A binder for the regulatory protein GemA has to cover a largely helical surface where small and branched hydrophobic side chains sit among lysines, arginines and other polar groups. The chemical problem is to bury the greasy parts without stripping water from charges that then find no partner.

The target sequence is: MSLRAVNLAKIHIAKAQLGMDDDTYRALLARVAGVRSAKDLGPRQIDQVLVELQRLGWKPKSNRQGRATPKVPQNRQTVLRKITALLASAHRPWSYADHMARRMFQVERVEWLDDSQLYRLMQALIIDRSRHGQV

The starting design, a 63-residue minibinder with two main helices, is: NARNMTPEELRAHYEEGREYLLREYAEFMREARERGDLAAVERNRRQFRGVLADLYEDFFGDQ

The two are predicted to dock like this:
């Protein structure tokens, strides 16, 4: 697992969720870390940028009190890994899952599905395997 | 350091970050819909492709 990749992703999400334009974002990086691009941040600087984004109003997942979560996976990584395994076992490419997302939800890419839709896609693949696995 | 990674290692790290983005986006959209903030839903839907592109640029943008 890449902590750097996840933390860089958090920075970009926070920028978008705050509605921050590029000039303000660049000024934040310069002010906090003395760099012009997030790719040049070290680990401590990434943490400092994330703290500053929180001070500006970004609410990371860890600060959102979890509502009563059903046992249905809220962990997209677990659902995505299962979808990957189902596609592999059926000898189907990831584009097959994108076509399913388009057919089922009118969403062009699996990565654009919300958690409920993604779970339903996984369920559809399980049903598909059950029907074809009898062959 | 990231500059010494094989192409396969670099792509795997990028894909971990991409999966994280997808999860956070889905959760944000669910919460925005629950509170009825349709403007936030539409704005983030339009911006998310750019968020993905920004992460890609961090990993592969030093041409």
């Amino acid at each position: 697992m890449s902590l750097r990749a996840v933390n860089l992703a958090k920075i970009h999400i926070a920028k978008a969720q705050l509605g921050m334009d590029d000039d303000t974002y660049r000024a934040l990086l310069a002010r906090v870390a003395g760099v012009r691009s997030a790719k040049d941040l070290g680990p401590r600087q990434i943490d400092q940028v994330l703290v500053e984004l929180q001070r500006l109003g970004w609410k990371p997942k860890s600060n959102r009190q979890g509502r009563a979560t059903p046992k249905v996976p809220q962990n997209r990584q677990t659902v995505l890994r299962k979808i990957t395994a189902l596609l592999a076992s059926a000898h189907r490419p990831w584009s097959y899952a994108d076509h399913m997302a388009r057919r089922m939800f009118q969403v062009e890419r699996v990565e654009w599905l919300d958690d409920s839709q993604l779970y339903r896609l996984m369920q559809a693949l399980i049903i598909d395997r059950s029907r074809h696995g009898q062959v | 350091n990231a500059r010494n990674m094989t192409p396969e290692e670099l792509r795997a790290h990028y894909e971990e970050g991409r999966e994280y983005l997808l999860r956070e986006y889905a959760e944000f959209m669910r919460e925005a819909r629950e509170r009825g903030d349709l403007a936030a839903v539409e704005r983030n839907r339009r911006q998310f492709r750019g968020v993905l592109a920004d992460l890609y640029e961090d990993f592969f943008g030093d041409q």

All structures here are computed models, and all binding outcomes are predictions drawn from them, not measurements. Mutations are always in the binder, and each variant is compared with the parent sequence, meaning the best design so far. The starting design has no reliable placement on GemA, so its residues have no contacts to quote.

The first variant, D54S with D58Y, removes two carboxylates from helix 2. It shows reduced predicted binding. Its placement is also uncertain, so contacts cannot explain the loss.

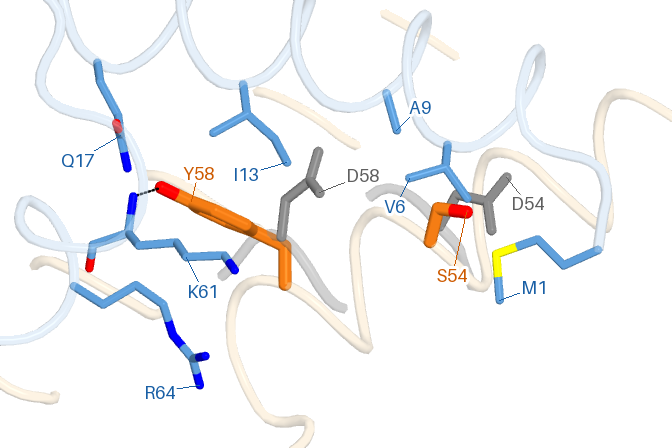
D54S and D58Y with target residues including Ala9, Ile13 and Gln17; in close-ups, old side chains are gray, new ones orange and target residues blue. Only one of the repeated predictions is pictured each time, with dashes for its possible hydrogen bonds; the discussion ignores those that don't recur across predictions.

L22P and D58P put a proline in each helix. With them, the modelled binder appears to bind less tightly. There is still no dependable pose, but proline lacks the backbone NH that a helix needs, so damage to the fold is plausible.

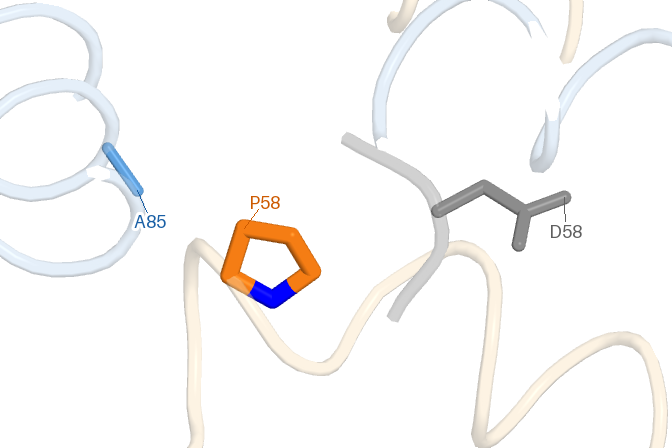
D58P, with target Ala85.

R18P replaces an arginine in helix 1. The prediction classes it as affinity-reducing. Docking stays unresolved, and helix disruption is again a reasonable guess.

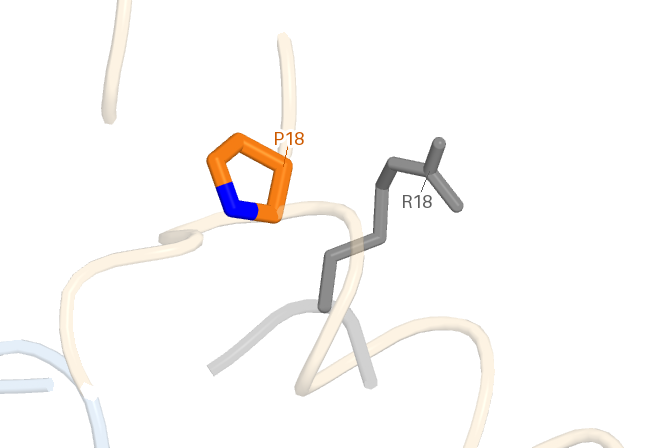
R18P, with no target residue close enough to draw.

H13F swaps a polar ring on helix 1 for a hydrophobic one. Its computed effect on binding is unfavorable, and no trustworthy interface emerges to say why.

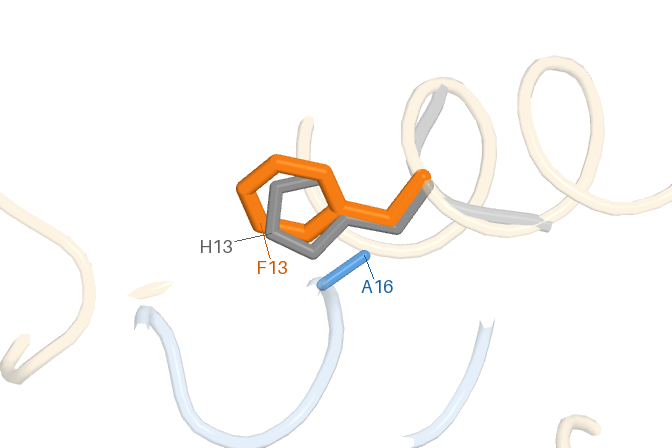
H13F, with target Ala16.

Y20Q trades an aromatic ring on helix 1 for a flexible amide. The expected effect on affinity is detrimental. Lost hydrophobic surface may matter, though the pose is too uncertain to tell.

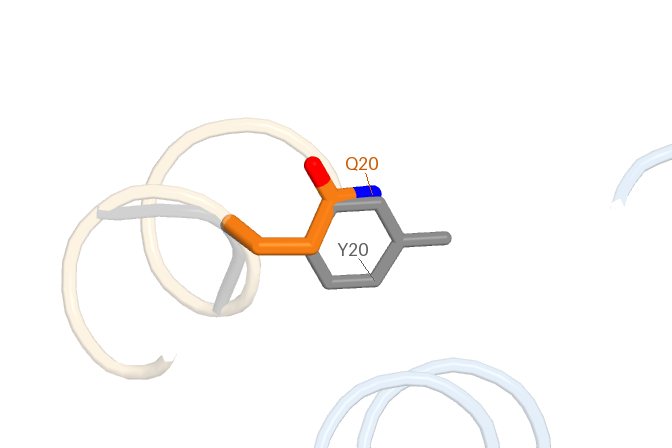
Y20Q, with no target residue within drawing range.

F28W, still on the starting sequence, enlarges an aromatic side chain on helix 1. This variant shows improved predicted binding and becomes the parent sequence. The binder now has a credible pose, with Trp28 against target Ile13 and Gln17. The broad indole probably covers the isoleucine better than a phenyl ring can, while tolerating a polar neighbor.

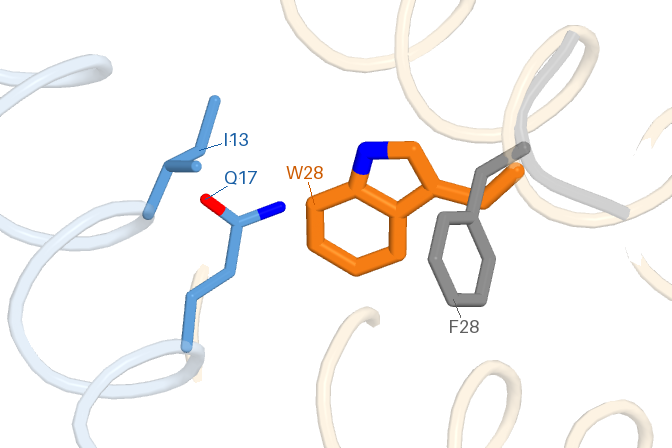
F28W, with target Ile13 and Gln17.

L21I and D58Y alter both helices. Binder Leu21 rests on target Ala9 and Ile13, while binder Asp58 lies against target Leu8 and Lys39 and hydrogen-bonds to His12. With these mutations, the binder is predicted to bind far less tightly, and its pose becomes unreliable. Tyrosine may be too bulky for the aspartate's polar niche, and beta-branched isoleucine may fit poorly where leucine sat. Either could be responsible.

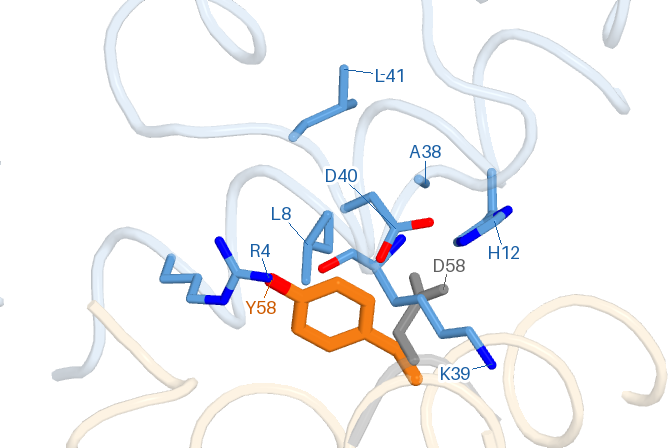
D58Y, with target residues including Leu8, His12 and Lys39.

L22R and E24M both fall on helix 1, where Leu22 has no lasting contact with GemA and Glu24 leans on target Ile13. The pair is classed as affinity-enhancing in the prediction and is carried forward. Arg22 makes no steady contact either, and Met24 only grazes target Arg64, but the binder repositions. Its Asp54 gains a salt bridge to target Lys15, and its Asp58 gains packing with target His12 and a hydrogen bond to Ser37, while contacts with target Ser2, Leu8 and Ala9 are lost. Taking a carboxylate away from an isoleucine could help, although neither mutation is tested alone.

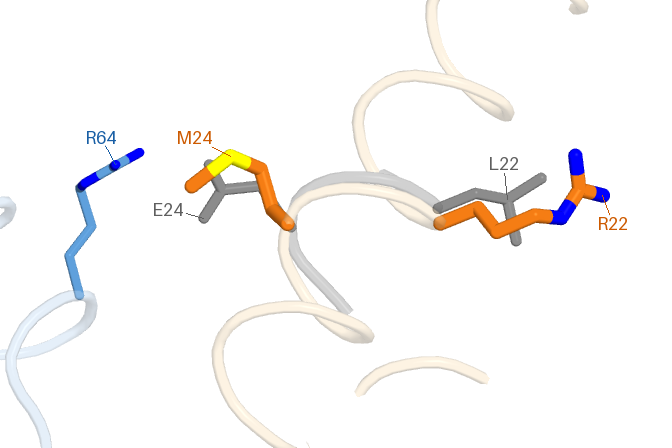
L22R and E24M, with target Arg64.

M5R and Y25I change two lightly engaged residues: Met5, in the binder's opening loop, brushes target Arg4, and Tyr25 on helix 1 brushes target Ile13. The computed effect on binding is strongly unfavorable, and no clear docking remains. Such faint contacts hardly explain so large a loss. Repulsion from target Arg4 or disturbed packing within the binder are possibilities.

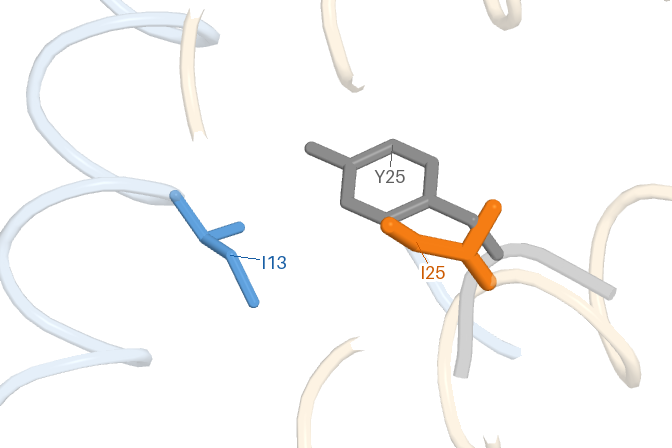
Y25I, with target Ile13.

Y20G, M24Y and V51A come together. On helix 1, Tyr20 covers target Val6, Ala9 and Lys10, and Met24 skims target Arg64. On helix 2, Val51 sits against target His12 and Ile13. The expected effect on affinity is severely detrimental, and the binder loses its defined position. Cutting back two packing side chains probably hollows out the interface, and glycine may also loosen the helix, but the three effects cannot be separated.

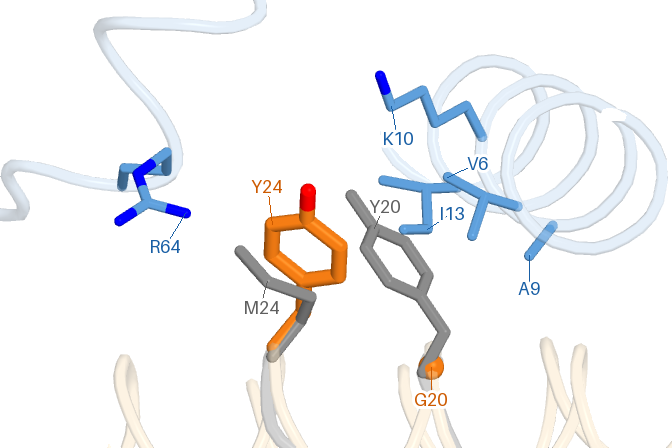
Y20G and M24Y, with target Val6, Ala9, Lys10, Ile13 and Arg64.

N1S, E19A and A40E affect the N-terminus, helix 1 and helix 2 respectively. Binder Asn1 just reaches target Asp40, and the other two have no regular partner on GemA. The variant shows improved predicted binding and becomes the parent sequence. None of the new side chains holds a target contact, so the cause is unclear. In the shifted pose, binder His13, Met24 and Phe59 meet target Ser2, Lys61 and Ala5 respectively, while binder Asp58 gives up its hydrogen bond to target Ser37 and its packing with Ala38.

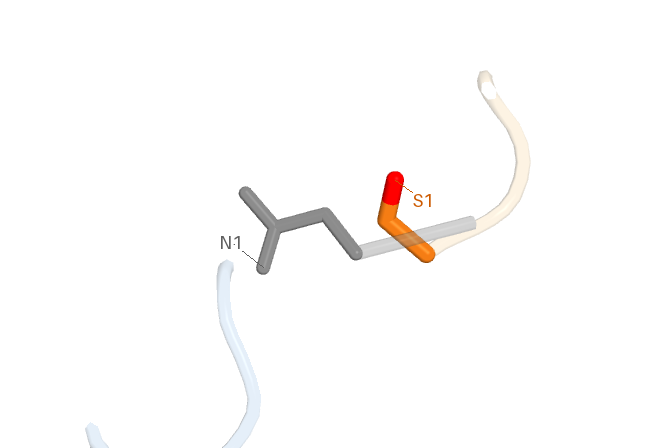
N1S, with no target residue near enough to show.

Q47E and F59Y are on helix 2, where Gln47 touches target Ala16 and Phe59 covers target Ala5 and Leu8. With both, the modelled binder appears to bind more tightly, and they are kept. Glu47 lies against target Gln17 and hydrogen-bonds to it, whereas Tyr59 only skims target Leu8 and Lys39. The binder also moves, bringing its His13 onto target Arg4 and Ala5 and its Tyr20 onto target Met1, at the cost of some other packing. A carboxylate is a good acceptor for a glutamine amide, which may account for part of the gain.

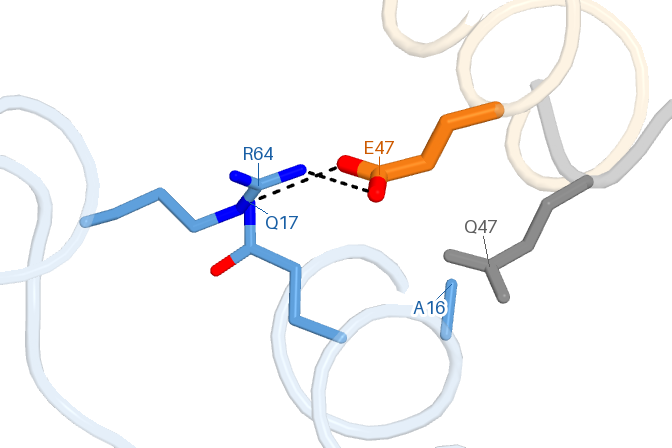
Q47E, with target Ala16, Gln17 and Arg64.

E16Y on helix 1 is combined with E40R and Y59T on helix 2. Binder Glu16 touches target Met1 and hydrogen-bonds to both the backbone and side chain of Ser2. Binder Glu40 has no steady partner, and Tyr59 has only its glancing contacts. The prediction classes this variant as affinity-reducing. As the pose shifts, Tyr16 settles on target Ser2, Ala5 and Val6, Thr59 grazes target Lys39, and Arg40 stays unengaged. The new packing may not repay the lost hydrogen bonds, though the other mutations could contribute.

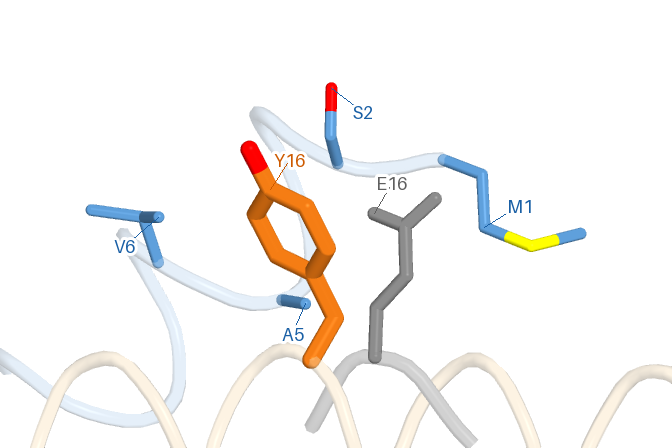
E16Y, with target Met1, Ser2, Ala5 and Val6.

A2L, R43K and D54L span the opening loop and helix 2. Binder Ala2 touches target Lys39, and their backbones share a hydrogen bond. Binder Arg43 has no stable contact, and Asp54 rests on target His12 while pairing with Lys15. The computed effect on binding is about null, so the parent sequence stays. Leu2 keeps the backbone bond and adds target Leu8, and Leu54 keeps target His12 but loses the salt bridge. Binder Arg3 meanwhile pairs with target Asp40, though close to the like charge of Lys39. Gains and losses may cancel.

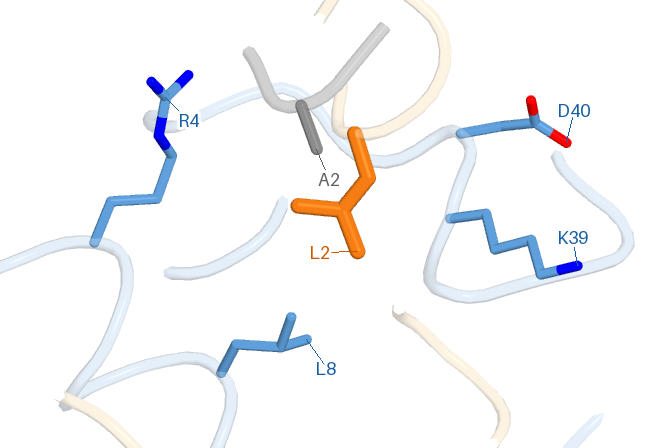
A2L, with target Arg4, Leu8, Lys39 and Asp40.

In R3Y, R35N and Y59W, the binder's loop residue Arg3 starts out just touching target Asp40, Arg35 on helix 1 is unengaged, and Tyr59 skims target Leu8 and Lys39. The expected effect on affinity is strongly detrimental. Yet Tyr3 now lies on target Leu41, Gly42 and Pro43, and Trp59 on target Leu8 and Lys39. Polar costs may outweigh this packing: binder Asp58 loses a backbone hydrogen bond to target Lys39, and binder Asp62 comes close to target Asp40, another negative charge.

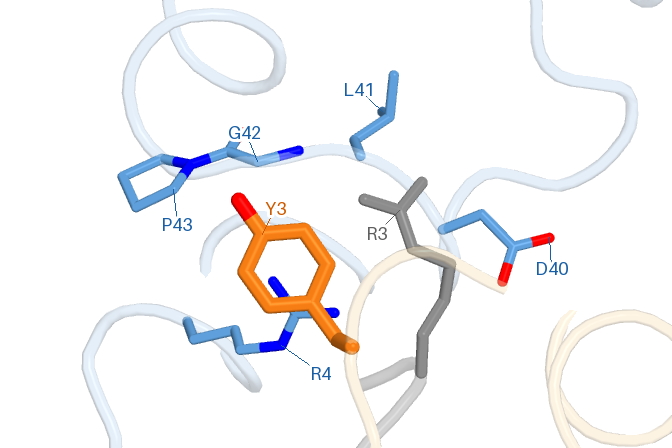
R3Y, with target Arg4, Asp40, Leu41, Gly42 and Pro43.

E40L and N44L replace two polar helix 2 residues that make no persistent target contact. The variant shows reduced predicted binding. Neither leucine finds a partner, and the shifted binder loses packing at target Ala5 and Gln17, along with its Asp58 backbone bond to target Lys39. The harm seems indirect.

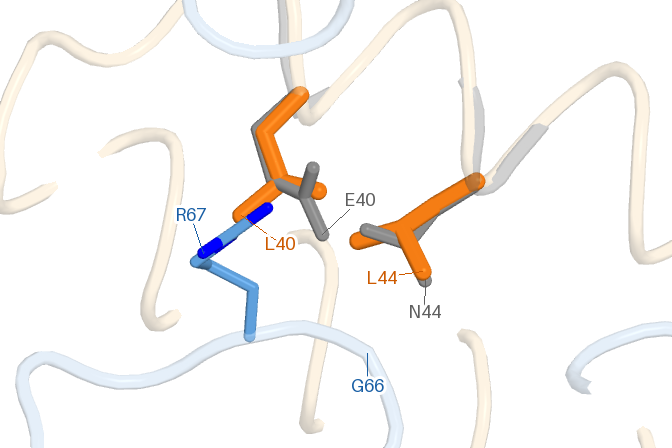
E40L and N44L, with target Gly66 and Arg67.

R18K and E27R change helix 1 residues with no regular contact on GemA. With them, the modelled binder appears to bind about as tightly, and the parent sequence is retained. Both new side chains probably stay in solvent, and the only contact lost is the packing of binder Asp58 against target Ser37.

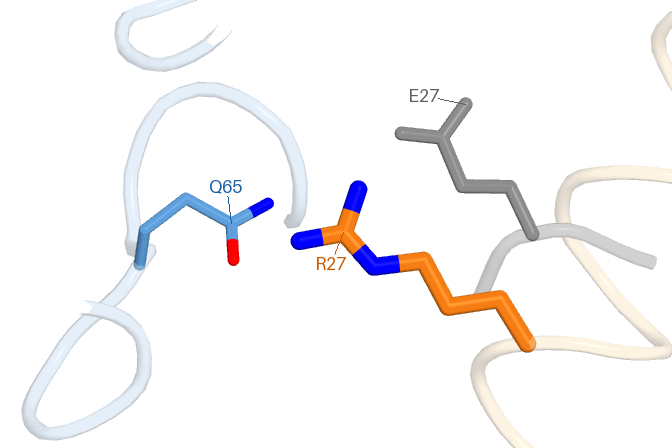
E27R, with target Gln65.

H13Y, G17F and E40Y introduce large aromatics. On helix 1, His13 rests on target Arg4 and Ala5, and Gly17 lightly touches target Ala5 and Ala9. Binder Glu40 is unengaged. The prediction classes the variant as strongly affinity-reducing, and it has no dependable pose. A likely reading is that glycine lets the helices approach closely and phenylalanine wedges them apart, but G17F is not isolated.

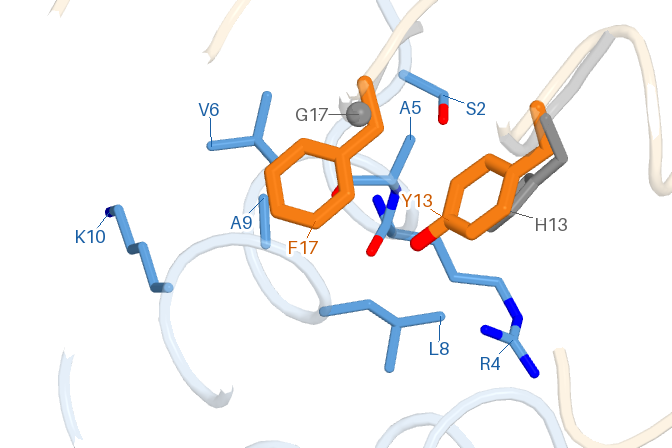
H13Y and G17F, with target residues including Arg4, Ala5 and Ala9.

R23K, E40Y and D54Y replace a helix 1 arginine that grazes target Met1, the unengaged glutamate, and the aspartate that meets target His12 and Lys15. The computed effect on binding is strongly unfavorable, and the docking becomes uncertain. Since the D54L variant loses the same salt bridge without a net penalty, tyrosine's bulk may be the trouble. E40Y is also a suspect, because both variants carrying it fare badly.

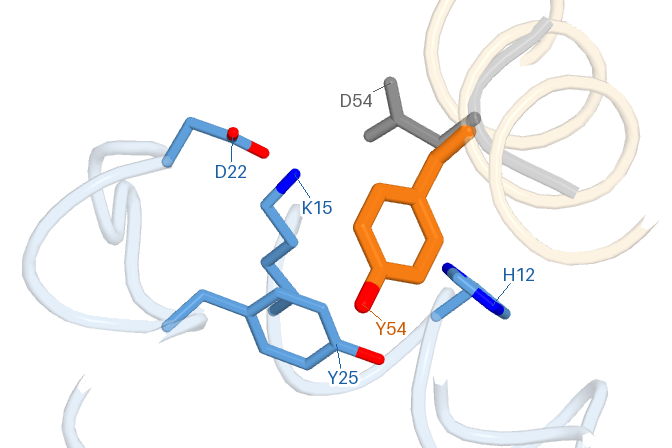
D54Y, with target His12, Lys15, Asp22 and Tyr25.

The best design overall carries N1S, E19A, L22R, E24M, F28W, A40E, Q47E and F59Y. It is predicted to bind far better than the start, with a confidently modelled interface.

Its sequence is: SARNMTPEELRAHYEEGRAYLRRMYAEWMREARERGDLAEVERNRREFRGVLADLYEDYFGDQ

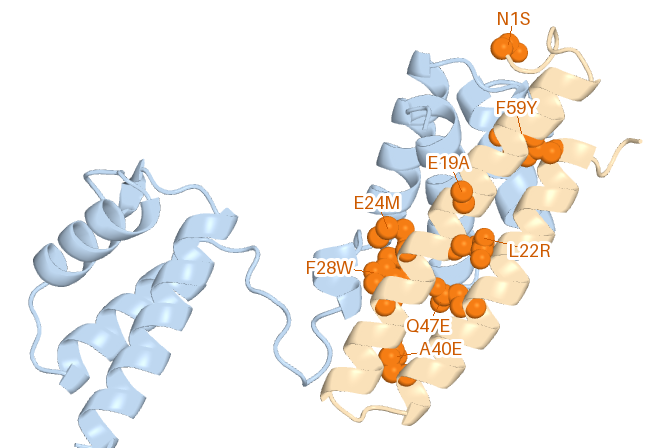
The whole final complex, with the target pale blue, the binder pale orange and side chains that differ from the start as orange spheres.

For this site, the predictions favor a hydrophobic center laid along the target helix from Val6 to Ile13. That means an aromatic at binder position 20, aliphatic side chains at 21, 51 and 55, and tryptophan at 28, which ends up against target Ile13 and Lys61. The tryptophan is the only gain traced to a single mutation.

Around that center, the favored design uses carboxylates: Glu16 for target Ser2, Glu47 for target Gln17, Asp54 for target Lys15, Asp58 for target His12 and the backbone of Ala38 and Lys39, and Asp62 for target Lys39. The Asp54 salt bridge looks negotiable. Binder His13 covers target Arg4 and Ala5, and position 2 holds target Lys39 through its backbone with either alanine or leucine.

The predictions disfavor prolines in the helices and, with less certainty about individual causes, small side chains at binder positions 20 and 51, large aromatics at 13 and 17, and tyrosine in place of the interface carboxylates. Added hydrophobic bulk tends not to pay where it finds no partner or displaces a hydrogen bond.